A tryptophan on a helix of the PilL N-terminal domain-containing protein was the most distinctive residue of the site studied here, which also took in a strand, a further helix and several loops. Variants of a 67-residue helical minibinder were compared against this target, each differing by one change from the parent sequence, the best design up to that point. All structures and binding outcomes were predicted by computation, and none was measured in an assay.

The target sequence was: MPEVVRYDRYLLINTRPDEAQRNPLHQVVNINLPLNLKLTVGDAFTWLLKQSGYSLCADDHPTQFLAGKPLPLSQYRLGPMRLEEALKTLAGPGWLMQTDVLNREVCFHLNTSGTGDYHA

The starting binder sequence was: SKMKKLKKLRKEAIKIYKDIVKVFGEEAEKVKGDEDALQELKDLKEALVNNLIRSTKEKAKKILEEN

Predicted complex (target, then binder):
């Protein structure tokens, strides 16, 4: 979360310009995967994460289940968008993304607050 | 049996690997002479092979842990 320091009389200071530039998950990505390969969601995750320094969580059953799903053809092409948005798009509705900044891992788990329904 | 499941898993992984090699050989011909495109294809191929290895190891581990 970016840090904003506010003074109401004299000065507005952003003391942490671009902590987002230090967060690889905020980089913009664009993928175009070969349509003649039967890819999984995990293939797309691995490609997207390749230069970010992040990887999928090891030994995490929900993440392994998600990564094993066939990649829908509509998702062979994604972006330009932020890496974190691409990962969320690949996971689809009903999944929540968790990041471990220390270990540089991304995990997914099902939304336990219901079926992932959305109030209009 | 565990041995039968592991043999099937290995055959499937080899088939997927061969498909990857074939497709990337074809794509490399399309961009012959474009060094940046060839490097991107190499990087993509490596990512797909790495994920194949990871997922195959995970499946093999699961088979070995069955009772």
């Amino acid at each position: 979360m970016p840090e904003v320091v506010r003074y109401d009389r004299y000065l507005l200071i952003n003391t942490r310009p671009d902590e987002a530039q230090r967060n690889p998950l905020h980089q913009v990505v664009n993928i175009n995967l070969p349509l003649n390969l039967k890819l999984t969601v995990g293939d797309a995750f691995t490609w997207l994460l390749k230069q970010s320094g992040y990887s999928l969580c090891a030994d995490d059953h929900p993440t392994q289940f998600l990564a094993g799903k066939p990649l829908p053809l509509s998702q062979y092409r994604l972006g330009p968008m932020r890496l974190e948005e691409a990962l969320k798009t690949l996971a689809g509705p009903g999944w929540l993304m968790q990041t471990d900044v220390l270990n540089r891992e991304v995990c997914f788990h099902l939304n336990t607050s219901g079926t992932g329904d959305y109030h209009a | 049996s565990k041995m039968k499941k592991l043999k099937k898993l290995r055959k499937e992984a080899i088939k997927i690997y061969k498909d990857i090699v074939k497709v990337f050989g074809e794509e490399a011909e399309k961009v012959k002479g474009d060094e940046d495109a060839l490097q991107e294809l190499k990087d993509l191929k490596e990512a797909l092979v790495n994920n194949l290895i990871r997922s195959t190891k995970e499946k093999a581990k699961k088979i070995l842990e069955e009772n």

The first variant carried E58->F on the binder's second helix, where the glutamate had rested against target Q64. Predicted binding went up sharply, and this became the parent sequence. The phenylalanine lay against target D59, H61 and Q64, while binder A47 and R54 gained contacts with target T46 and A58, respectively. A broad aromatic ring probably covered this patch better than a carboxylate could.

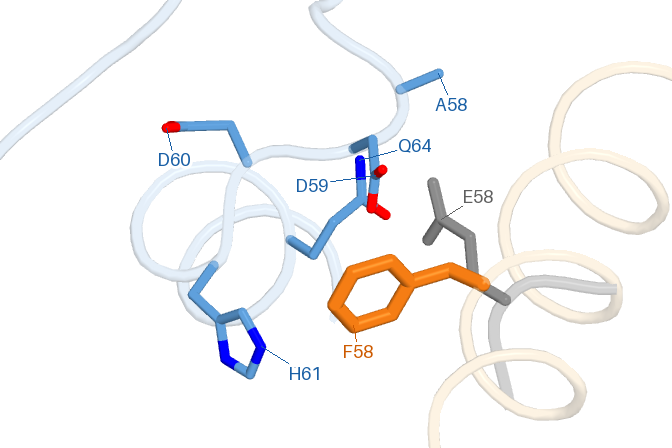
The E58->F change beside target A58, D59, D60, H61 and Q64, with the old side chain in gray, the new one in orange and target residues in blue. Here and below, any dashes link polar atoms that lie close in one sampled model; some don't hold up in repeat predictions, and the text doesn't count them.

The change E46->D shortened a binder side chain that formed a salt bridge with target K50. The predicted outcome was a large loss of affinity. The aspartate made no lasting contact, and packing of binder A47 on target T46 and binder N51 on target D43 also lapsed. The charge was conserved, but apparently could no longer reach the lysine.

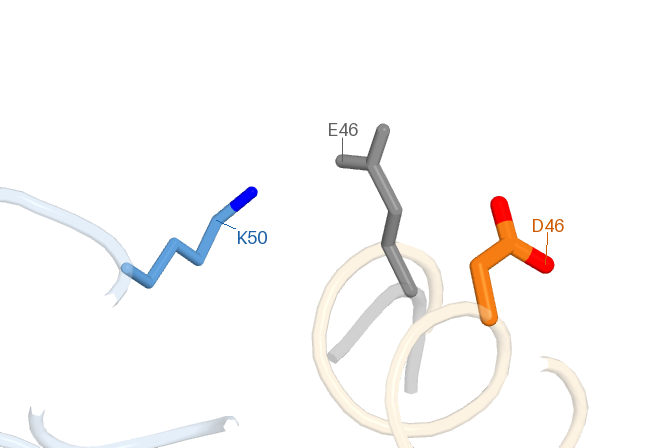
The E46->D change beside target K50.

Binder L44, which sat against target L33, P34 and the tryptophan, W47, was exchanged for its isomer in L44->I. In terms of modelled binding, this was a long step backward from the parent sequence. Isoleucine kept target W47 and met Y10, but left L33 and P34. Branching nearer the backbone may have drawn its bulk away from that loop.

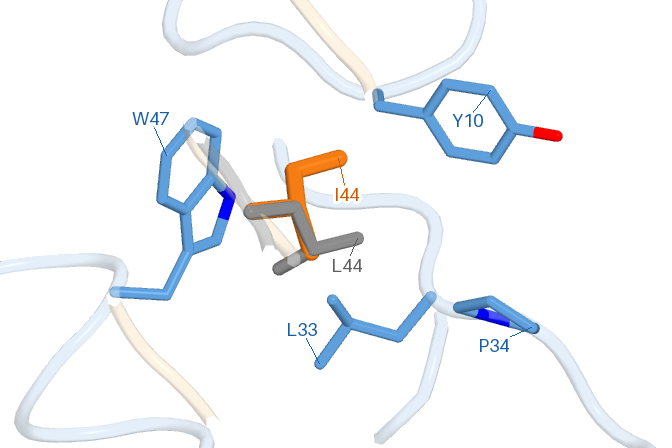
The L44->I change among target Y10, L33, P34 and W47.

L44->K put a charged side chain in place of the same leucine, between target L33, P34 and W47. The model expected binding to fall steeply. No reliable bound arrangement emerged, plausibly because an ammonium group is costly to bury among nonpolar residues.

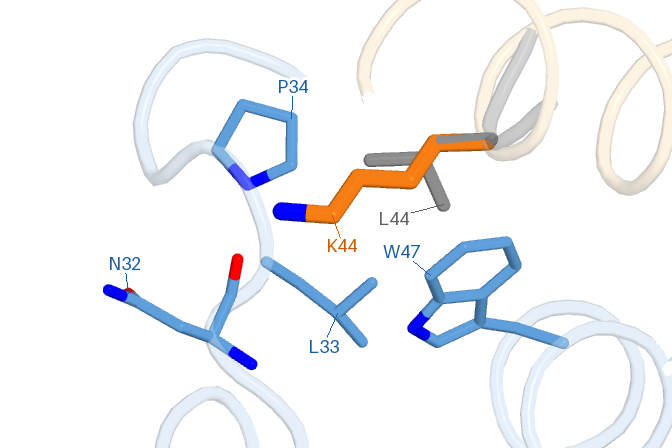
The L44->K variant laid onto the pose of the parent sequence, with target N32, L33, P34 and W47.

L44->W instead brought a much larger aromatic group to the leucine's nonpolar contacts. Introducing it was predicted to lower binding greatly. The tryptophan lay against target T46, W47 and K50, and the binder shifted, so that its D43 left target W47 and K50 and its E46 lost the salt bridge. The indole seemed too large to fit without displacing the helix.

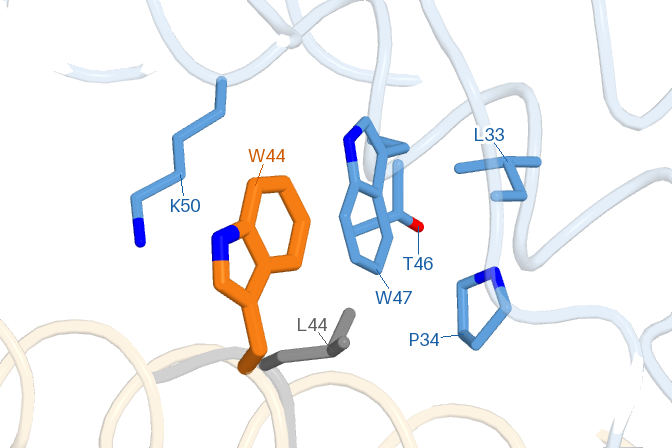
The L44->W change among target L33, P34, T46, W47 and K50.

F58->R replaced the binder ring that covered target D59, H61 and Q64. The binder bearing this change was computed to stick far less well than the parent sequence, and it could not be placed on the target with confidence. Although the neighbouring target loop was acidic, a flexible cation was apparently no substitute for the ring's packing.

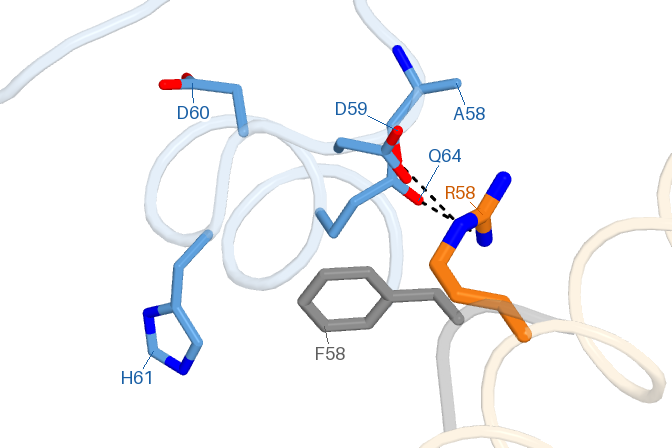
The F58->R change beside target A58, D59, D60, H61 and Q64.

With L44->F, a phenyl ring took the place of the binder leucine touching target L33, P34 and W47. Predicted binding went down markedly. The ring kept those partners and added target Y10, and further contacts appeared, including a salt bridge from binder E27 to target R9. However, binder E46 lost target K50, and binder A47 lost target T46 and W47. The extra bulk may have lifted the adjoining turn off the target helix, at a cost the new contacts did not repay.

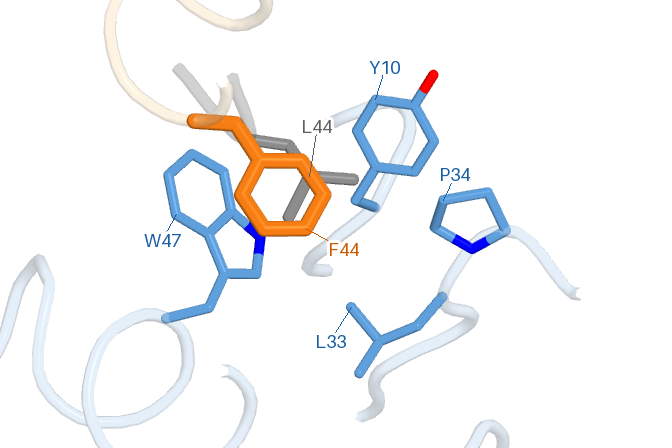
The L44->F change among target Y10, L33, P34 and W47.

N51->Q lengthened a binder amide that nestled against target G42, D43 and T46 and hydrogen-bonded to D43 and T46. The prediction was a severe loss of affinity. The variant had no well-defined position on the target, which suggested that the close polar fit left no room for another methylene group.

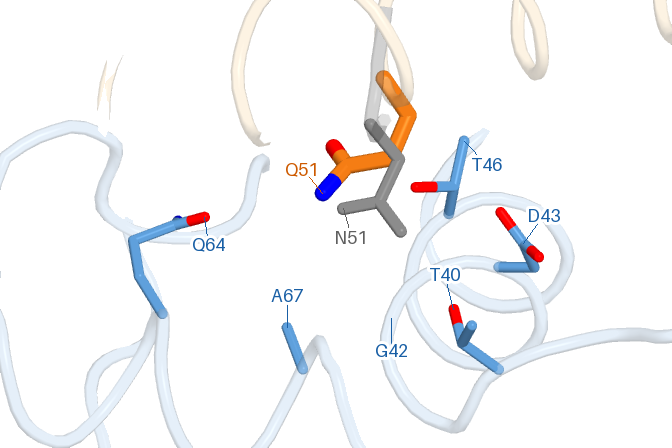
The N51->Q change among target T40, G42, D43, T46, Q64 and A67.

F58->N substituted a small amide for the binder ring on target D59, H61 and Q64. For predicted binding, it was a major setback relative to the parent sequence. Asparagine touched only target Q64, and binder R54 parted from target A58. As with the starting glutamate, a polar side chain seemed to leave most of the patch uncovered.

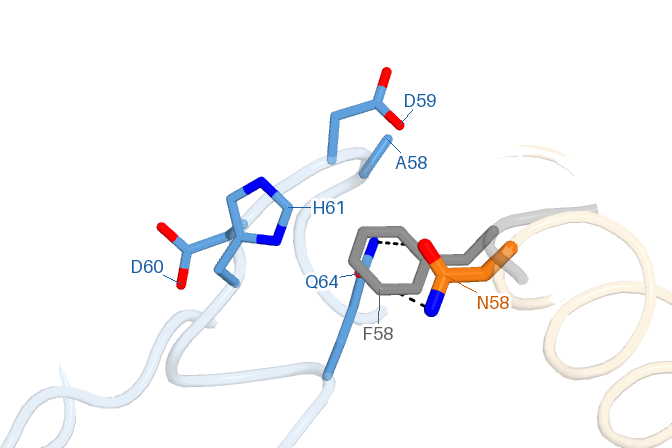
The F58->N change beside target A58, D59, D60, H61 and Q64.

Binder L48, which lay against target L39 and D43, was enlarged in L48->W. Binding was expected to drop far below that of the parent sequence. No dependable complex was obtained, so the reason remained uncertain, but a space suited to leucine was probably too tight for an indole.

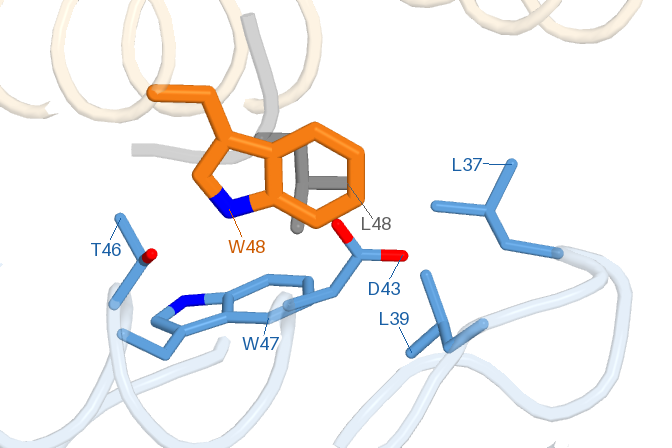
The L48->W change among target L37, L39, D43, T46 and W47.

N51->S shortened the binder residue that hydrogen-bonded to target D43 and T46. Introducing serine lowered computed binding substantially, and left the binder without a convincing placement. Taken with the glutamine variant, this implied that polarity alone was insufficient and that the reach and geometry of asparagine mattered.

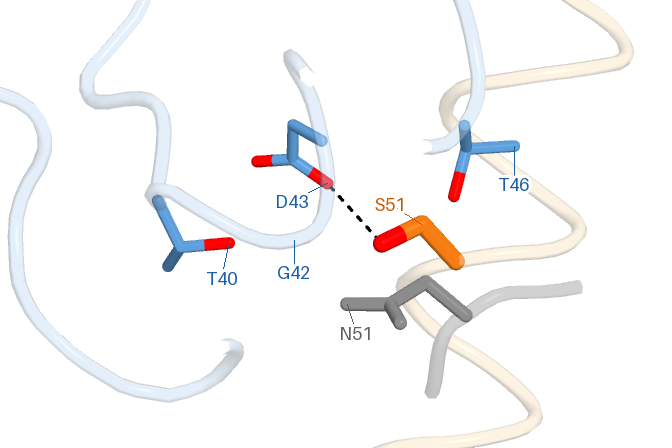
The N51->S change among target T40, G42, D43 and T46.

On the binder's first helix, I16->R replaced a residue that had no persistent contact with the target. The binder bearing it was predicted to stick better, and it became the parent sequence, retaining F58. The arginine formed a salt bridge with target D43 and a hydrogen bond to the backbone of target K38, while binder V31 came against target R9. Its length and charge probably let it reach polar partners unavailable to isoleucine.

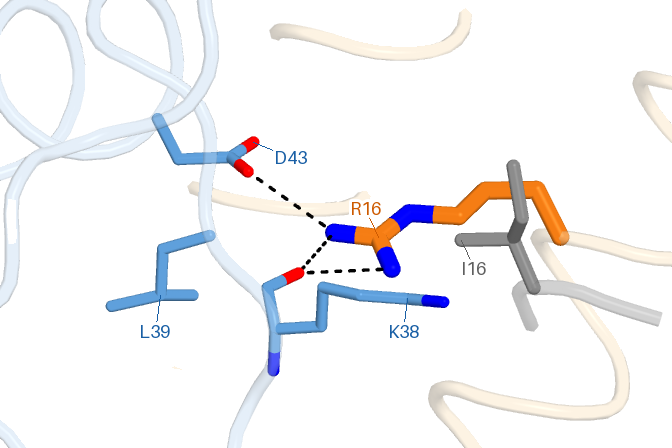
The I16->R change beside target K38, L39 and D43.

In this parent sequence, binder F58 touched target D59, D60, H61 and Q64, and F58->I exchanged its ring for a branched aliphatic group. Modelled binding went down a long way. Isoleucine retained only target Q64, and packing was lost between binder N51 and target D43 and between binder R54 and target A58. The patch therefore appeared to need the breadth of the ring as well as its nonpolar character.

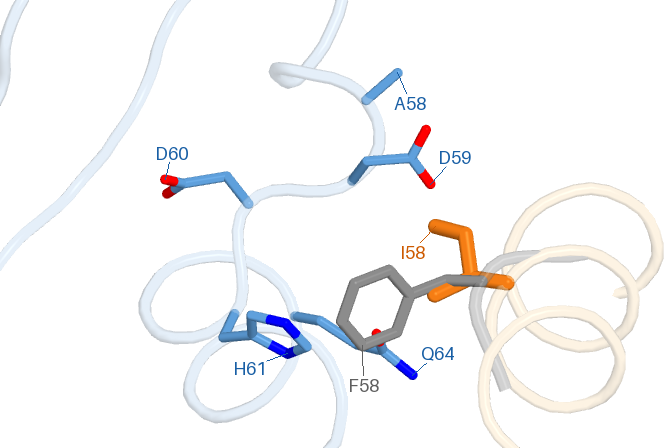
The F58->I change beside target A58, D59, D60, H61 and Q64.

E40->D shortened a binder glutamate that lay against target Y7, R9, Y10 and W47 and hydrogen-bonded to the target backbone from D8 to L11, close to the like charge of D8. The predicted outcome was a loss of affinity. Aspartate kept only the backbone bond to target R9 and rested against D8. It probably reached too little of the backbone while remaining exposed to the repulsion.

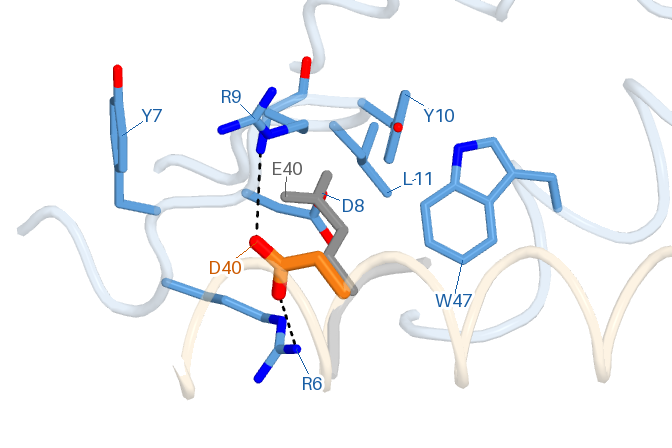
The E40->D change among target R6, Y7, D8, R9, Y10, L11 and W47.

F24->L reduced the size of a residue on the binder's first helix that only grazed target L37. In terms of predicted binding, it was an improvement, and it joined R16 and F58 in the parent sequence. Leucine brushed target P34 and L37, binder E27 settled against target P34, and binder L44 left target Y10. The smaller side chain may have eased the approach to the loop, although such light contacts did not clearly explain the gain.

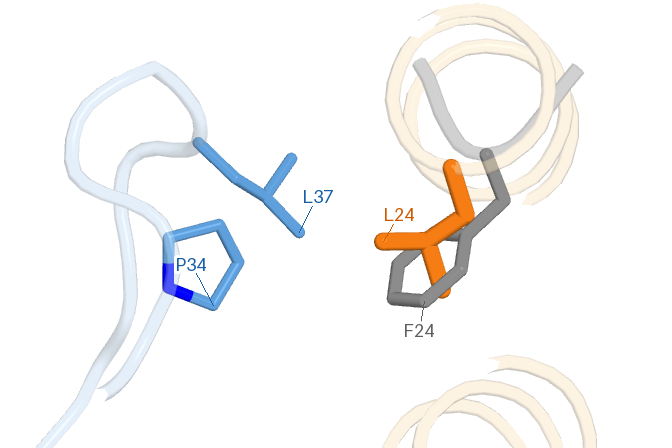
The F24->L change beside target P34 and L37.

A47->M extended a small binder side chain that sat on target T46 and W47. The model expected binding to fall heavily. Methionine kept both partners, and contacts appeared elsewhere, among them a salt bridge from binder D43 to target K50. Yet binder E46 lost its own bridge to that lysine, and binder N51 no longer packed against target G42 and D43. The longer chain seemed to disturb the close fit between the helices.

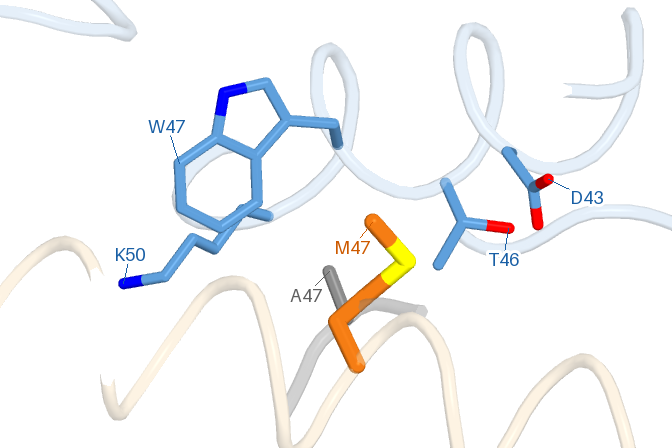
The A47->M change among target D43, T46, W47 and K50.

V31->A trimmed the binder valine that leaned on target R9. Introducing it was predicted to leave binding essentially intact, and the parent sequence was retained. Alanine had no stable partner, binder E27 left target P34, and binder E40 lost its packing and backbone hydrogen bond with target Y10. These particular contacts apparently contributed little.

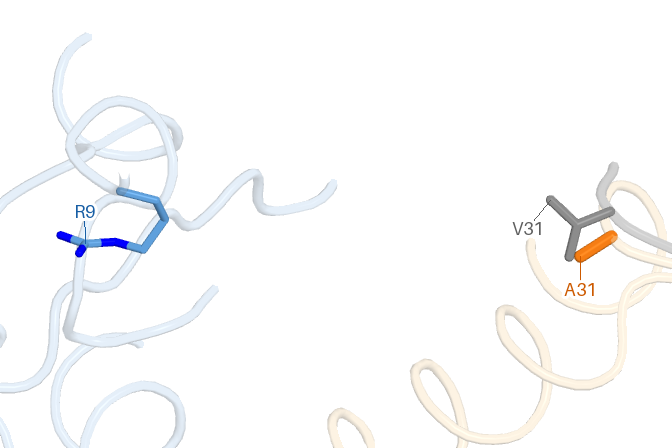
The V31->A change beside target R9.

The best design overall combined I16->R, F24->L and E58->F. It was predicted to bind far better than the starting sequence, with a confidently modelled interface.

Its sequence was: SKMKKLKKLRKEAIKRYKDIVKVLGEEAEKVKGDEDALQELKDLKEALVNNLIRSTKFKAKKILEEN

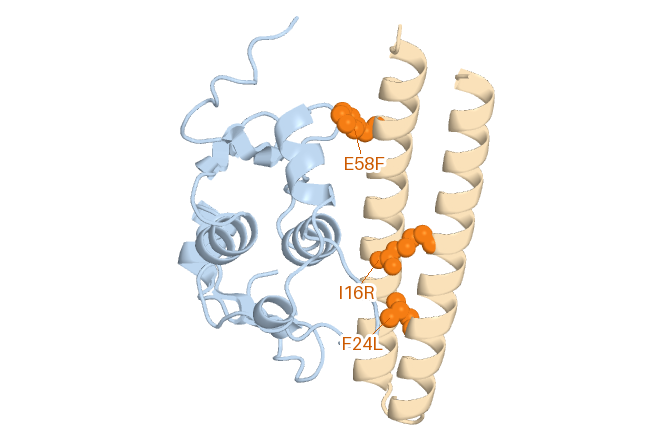
The whole final complex, with the target in pale blue, the binder in pale orange and the side chains that differ from the start as orange spheres.

Taken together, the predictions favored a binder whose second helix fitted closely against the target helix bearing W47. That fit was best served by leucine at binder positions 44 and 48, a small alanine at 47, and asparagine at 51 to hydrogen-bond with target D43 and T46. Around this core, they favored phenylalanine at binder position 58 over target D59, H61 and Q64, and charged side chains long enough to meet their partners: binder E40 for the target backbone around Y10 and L11, binder E46 for target K50, and binder R16 for target D43. At the margin, leucine was preferred to phenylalanine at binder position 24, while 31 accepted valine or alanine. The binder changes they disfavored were added bulk at 44, 47 or 48, charge or altered branching at 44, a longer or shorter residue at 51, shortened acids at 40 or 46, and loss of the aromatic ring at 58.